Designing a minibinder against human ATP-dependent DNA helicase Q4

The target was the helicase ATP-binding domain of human ATP-dependent DNA helicase Q4.

Target sequence: VMRILSGISTLLVLPTGAGKSLCYQLPALLYSRRSPCLTLVVSPLLSLMDDQVSGLPPCLKAACIHSGMTRKQRESVLQKIRAAQVHVLMLTPEALVGAGGLPPAAQLPPVAFACIDEAHCLSQWSHNFRPCYLRVCKVLRERMGVHCFLGLTATATRRTASDVAQHLAVAEEP

Starting binder sequence: SDEEARRAIRAAVADPDGIVGIAHLFIFDDTAVLEFLRADGSRLPIRLSAKTFLETFREILEEQ

Computed backbone of the complex, before any changes:
Amino acid sequence: VMRILSGISTLLVLPTGAGKSLCYQLPALLYSRRSPCLTLVVSPLLSLMDDQVSGLPPCLKAACIHSGMTRKQRESVLQKIRAAQVHVLMLTPEALVGAGGLPPAAQLPPVAFACIDEAHCLSQWSHNFRPCYLRVCKVLRERMGVHCFLGLTATATRRTASDVAQHLAVAEEP
Amino acid sequence: SDEEARRAIRAAVADPDGIVGIAHLFIFDDTAVLEFLRADGSRLPIRLSAKTFLETFREILEEQ
């Protein structure tokens, strides 16, 4: 586990309720103060996403894109992103990898880093393996130019954590 | 001490021209390690308890 925005991805394992979201919120704020940029947060929990957006501190403008949104709703969010009115964009894995995903990276503010929430979903050794998560990292790297990932999870056996770290290209040392 | 680390984090955040990024963030067991990247390329390493780390982040974010 190591470095955000130095080109080194990291994985954080913290108990439920410990404040894992704080770990992407402060870096997102620090980078947004320096220049227009976007922090991506990929989360599988569509039912909680609106609450997660509302729960960010007021200093961080947040929005979401998920499969439950109409085309008009999605385009409205994209216009705000293009206008640099969004600091944190939350996405479901399916919305990111599906048809019509995000526009090309050149049409968006630079992405400072991507946070993979519930990162254990990357591992076939976890109870909640989601194959779509494997495509998320590929899309973020290849289409969005993201090279710094922050993985967050409350649950990780040694095997699961190692597998997730490998998918995120994280150094495994504490 | 945790209080010295807390003050260092707050000082770093208060000086946005001096800190250009976070070079290292790591939480293991009850310990957090944080390295700020300074504008001159040097690093500011900070080690503290995970609890104080999260509380400090929360306080800073609430103050914004």

All structures and outcomes below were computed, and none was confirmed by experiment.

The predicted affinity conferred by the binder mutations P16D and A23G roughly equalled that of the starting design, which remained the reference, meaning the best design so far. In a binder loop, Asp16 kept the backbone hydrogen bond that proline had made to target Arg34 and added a salt bridge to target Arg33. Position 23, in the binder's first strand, only grazed the target as either alanine or glycine. That strand also lost backbone hydrogen bonds to target Tyr31 and Thr10, which may have offset the new charge pair.

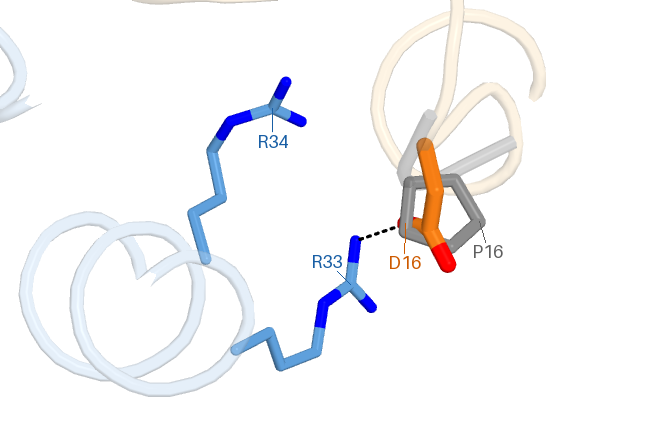
The P16D mutation beside target Arg33 and Arg34, with the old side chain in gray, the new one in orange and target residues in blue. The close-ups each come from a single predicted structure, whose polar contacts are dashed; some don't hold up in repeat predictions, and the text doesn't count them.

The candidate carrying G21E and I22Y was predicted to bind far less tightly than the reference. In the first strand, binder Ile22 had rested against target Pro27 and Leu30 and made a backbone hydrogen bond to target Tyr31, which binder Gly21 also brushed. The mutant could not be placed reliably on the target. Larger, more polar side chains may have fitted this hydrophobic patch poorly, but neither mutation could be blamed individually.

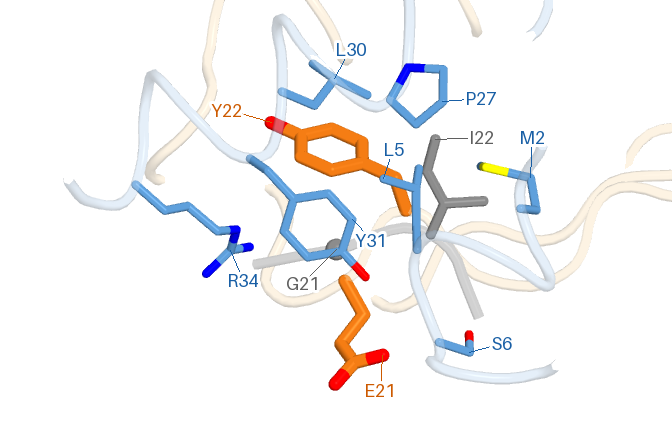
G21E and I22Y, with target residues including Pro27, Leu30, Tyr31 and Arg34.

With L25F and F26L, the modelled complex stayed about as strong as the reference. Binder Phe25 retained the backbone hydrogen bond to target Thr10 and added packing against target Leu12 and Cys23, while position 26 made only glancing contact before and after. Elsewhere, binder Ile60 lost its packing with target Leu26. The added hydrophobic contact brought no net benefit, and neither mutation was kept.

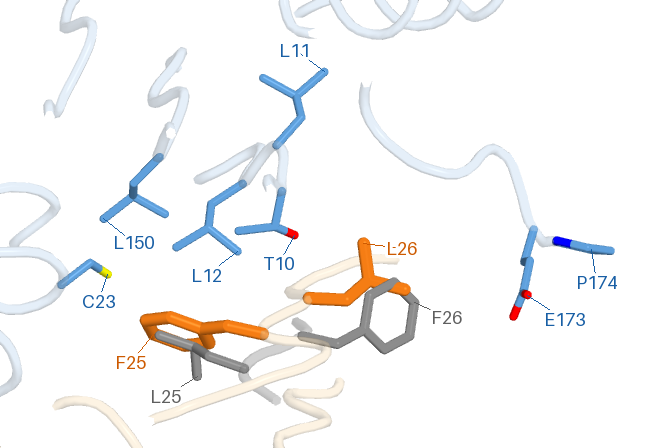
L25F and F26L, with target residues including Thr10, Leu11, Leu12 and Cys23.

The expected effect of F53V on affinity was beneficial, and this candidate became the reference. Phe53, in the binder's second helix, had only skimmed target Cys23, and valine made no lasting contact with the target. Direct contacts therefore did not explain the gain. One possibility is that replacing the rigid aromatic ring let the helix settle differently against the rest of the binder.

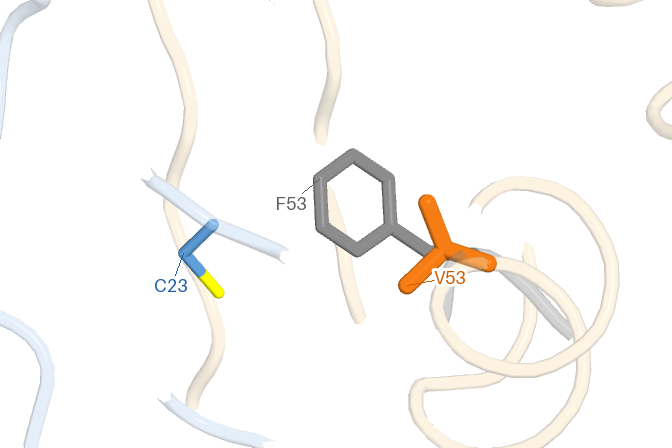
F53V beside target Cys23.

The computed affinity conferred by L25M trailed that of the new reference, so leucine stayed. In that reference, binder Leu25 lay against target Leu12 and Cys23. Methionine still reached Cys23, but the binder shifted, and its first strand formed backbone hydrogen bonds with target Met2, Arg3 and Leu5. Binder Val13 lost its packing with target Leu30, as did binder Ile27 with target Leu14. The new hydrogen bonds apparently did not compensate for the disturbed hydrophobic contacts.

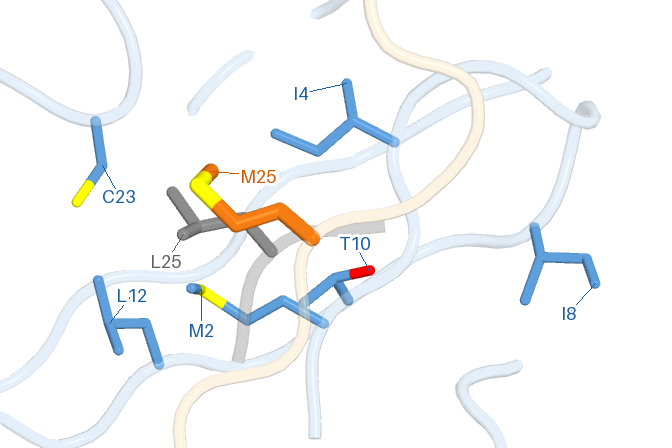
L25M, with target residues including Met2, Ile4, Leu12 and Cys23.

The candidate with H24Q and F26E was predicted to bind slightly more tightly than the reference and replaced it. Both positions lay in the first strand. Binder His24 had lightly touched target Arg3, Ser9 and Glu173, whereas glutamine had no consistent partner. Binder Glu26 grazed target Thr10 and Leu12, much as phenylalanine had. Polar side chains may have suited these marginal positions, but the contacts did not show which mutation mattered.

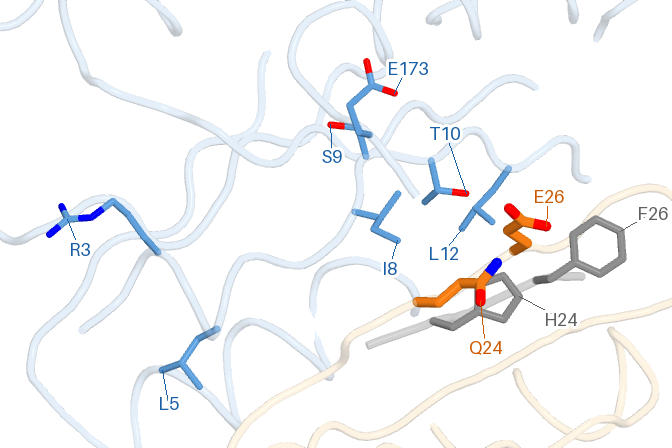
H24Q and F26E, with target residues including Arg3, Ser9, Thr10, Leu12 and Glu173.

Owing to L54T, the modelled complex weakened, and the mutation was dropped. Leu54, in the binder's second helix, had packed against target Leu22, while threonine instead formed a hydrogen bond to the backbone of target Ala18. The first strand gained backbone bonds to target Gly7, but binder Pro16 lost its bond to target Arg34. Polar groups must give up water to pair at an interface, so the new hydrogen bond was probably a poor exchange for leucine's hydrophobic contact.

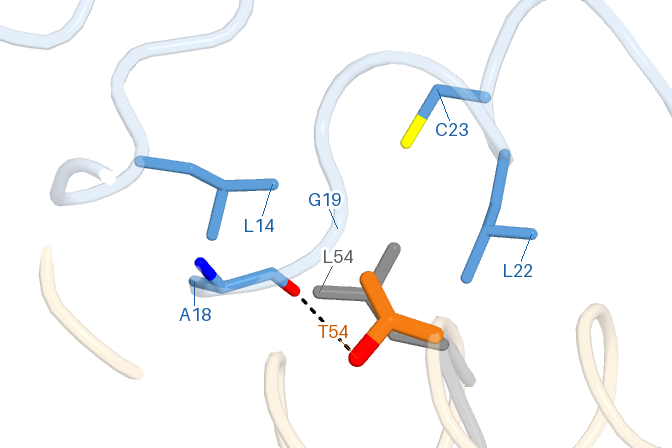
L54T, with target Leu14, Ala18, Gly19, Leu22 and Cys23.

When L25M was tried again, now alongside binder Gln24 and Glu26, essentially no effect on affinity was predicted, and the reference stood. Met25 preserved leucine's backbone hydrogen bond to target Thr10 and its packing with target Leu12, though not with Cys23. Binder Ile19 and Leu37 gained contacts with target Leu30 and Leu5, respectively. Against this, binder Glu26 came near the like-charged target Glu172, and binder Pro16 lost its bond to target Arg34. These changes may have cancelled out. The contrast with the earlier L25M candidate showed that a mutation's effect could depend on the surrounding sequence.

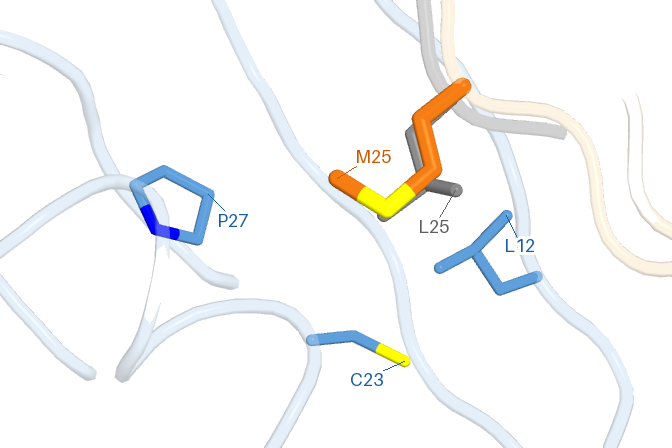
L25M beside target Leu12, Cys23 and Pro27.

The predicted affinity conferred by L25M together with V53M exceeded that of the reference, and both mutations were carried forward. Binder Met25 matched leucine's contacts with target Thr10, Leu12 and Cys23, and binder Leu37 gained packing against target Leu5. Binder Met53, like valine, had no stable contact with the target. Since L25M alone had been neutral on this same reference, the gain seemed to require V53M, either by itself or in concert with Met25. Its effect was presumably indirect, perhaps through packing within the binder.

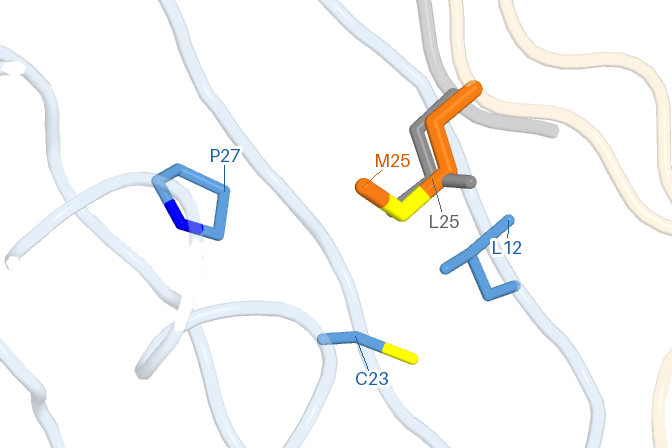
The L25M mutation of this pair, with target Leu12, Cys23 and Pro27.

The D17E candidate was predicted to bind slightly more tightly than the reference and took its place. In the binder loop, Asp17 had made no persistent target contact, whereas glutamate, longer by one methylene group, just reached target Arg34. A weak attraction between opposite charges would fit the small gain, although no salt bridge was seen.

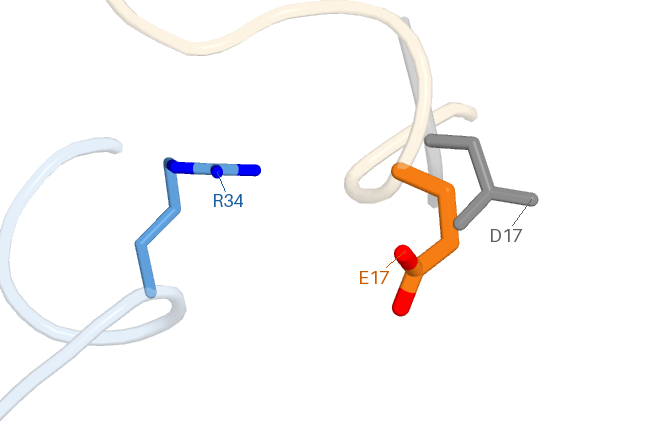
D17E beside target Arg34.

With P16Q, the computed strength of the complex stayed much as before, and proline was retained. Binder Gln16 kept the backbone hydrogen bond to target Arg34 and added packing against target Arg33. The first strand gained contacts with target Arg3 and Leu5, but lost the bond from binder Met25 to target Thr10 and the packing of binder Ile27 with target Leu12. Binder Leu61 also lost its packing with target Leu26. The interface appeared to have traded some contacts for others of similar worth.

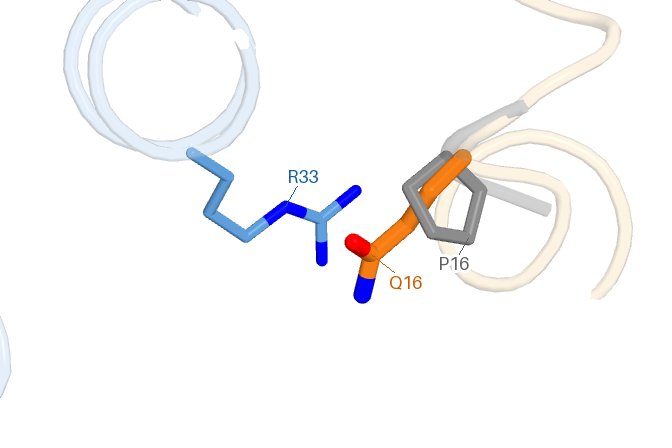
P16Q beside target Arg33.

The expected effect of E26F on affinity was detrimental, so glutamate stayed. In the reference, binder Glu26 now formed a hydrogen bond to target Thr10. The restored phenylalanine, whose side chain cannot make that bond, lay against target Met2 instead. Binder Met25 also lost its backbone bond to Thr10, while the strand picked up contacts with target Ile4, Leu5 and Ser6. This suggested that, in this sequence, glutamate helped hold the strand in a favorable alignment.

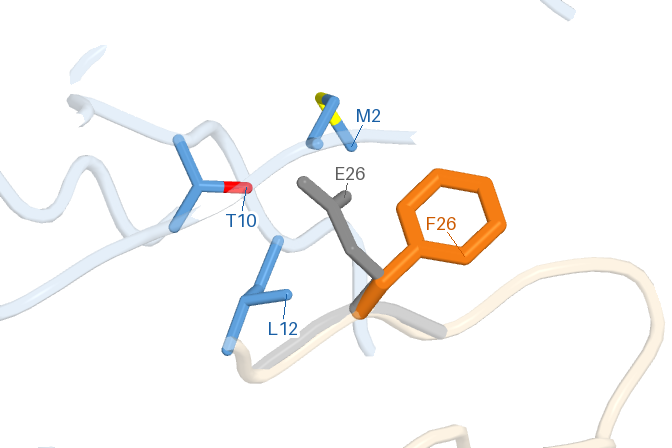
E26F, with target Met2, Thr10 and Leu12.

The modelled affinity conferred by P16H was about level with that of the reference, which was kept. Binder His16 preserved the backbone bond to target Arg34 and both packed against and hydrogen bonded to target Arg33. Binder Gln24 and Arg43 also gained contacts with target Met2 and Ile4, respectively. Aspartate, glutamine and histidine had each engaged Arg33 without benefit, perhaps because contacts from this loop position to a flexible arginine were worth little.

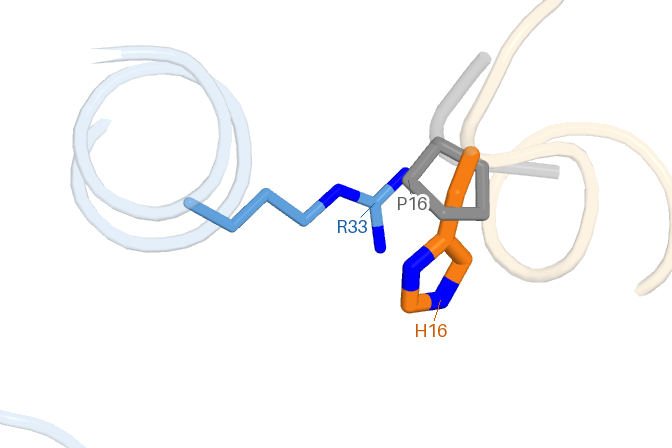
P16H beside target Arg33.

The candidate combining F57W and Q64Y was predicted to bind far less tightly than the reference and was discarded. In the second helix, binder Phe57 had sat against target Leu22 and Leu26, and tryptophan extended this to Cys23 and Pro27. At the binder's end, Tyr64 kept glutamine's packing with target Leu29 and Cys59 and added a hydrogen bond to target Arg33. Binder Leu54, however, lost its packing with target Leu14 and Ala18. The bulkier tryptophan may have lifted that part of the helix away, but the two mutations were not tested separately.

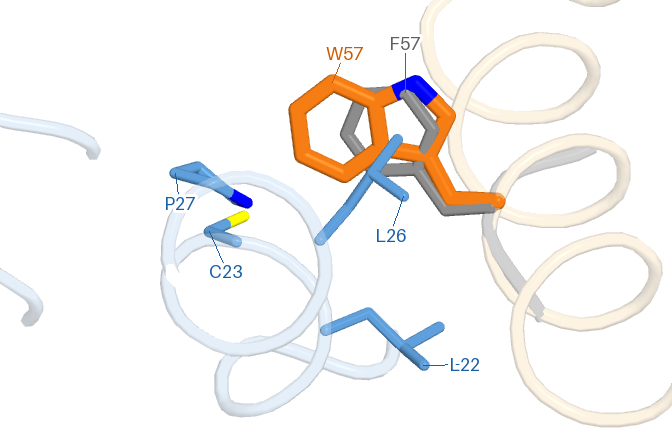
F57W, with target Leu22, Cys23, Leu26 and Pro27.

The best design overall was the reference established by D17E. It differed from the start by D17E, H24Q, L25M, F26E and F53M, the last reached by way of valine. It was predicted to bind far better than the starting design, and its interface was modelled with confidence.

Final binder sequence: SDEEARRAIRAAVADPEGIVGIAQMEIFDDTAVLEFLRADGSRLPIRLSAKTMLETFREILEEQ

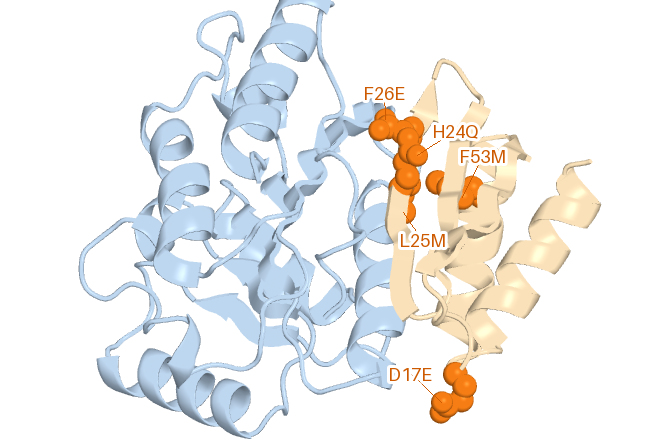
The whole final complex, with the target in pale blue, the binder in pale orange and the side chains that differ from the start as orange spheres.

The predictions favored a binder that covered this target's hydrophobic surface while keeping its first strand aligned. Binder Val13 and Ile22 lay against target Leu30, Met25 and Ile27 against target Leu12, and Phe36 and Leu37 against target Leu30 and Leu5, respectively. Binder Leu54, Phe57 and Leu61 followed the target helix from Leu22 to Leu29. Hydrophobic side chains appeared to suit these positions, although several were never varied. Backbone hydrogen bonds to target Thr10, Tyr31, Arg33 and Arg34 accompanied this packing.

Around that core, the predictions favored glutamate at binder position 26 and, slightly, at 17. At position 53 they preferred valine to phenylalanine, and methionine to valine when Met25 was present, even without direct target contact. They disfavored threonine at 54 and, strongly, the paired enlargements at 21 and 22 and at 57 and 64, and they were indifferent to the replacements tried at 16. Added contacts generally brought no predicted gain when they came at the expense of existing packing or backbone hydrogen bonds.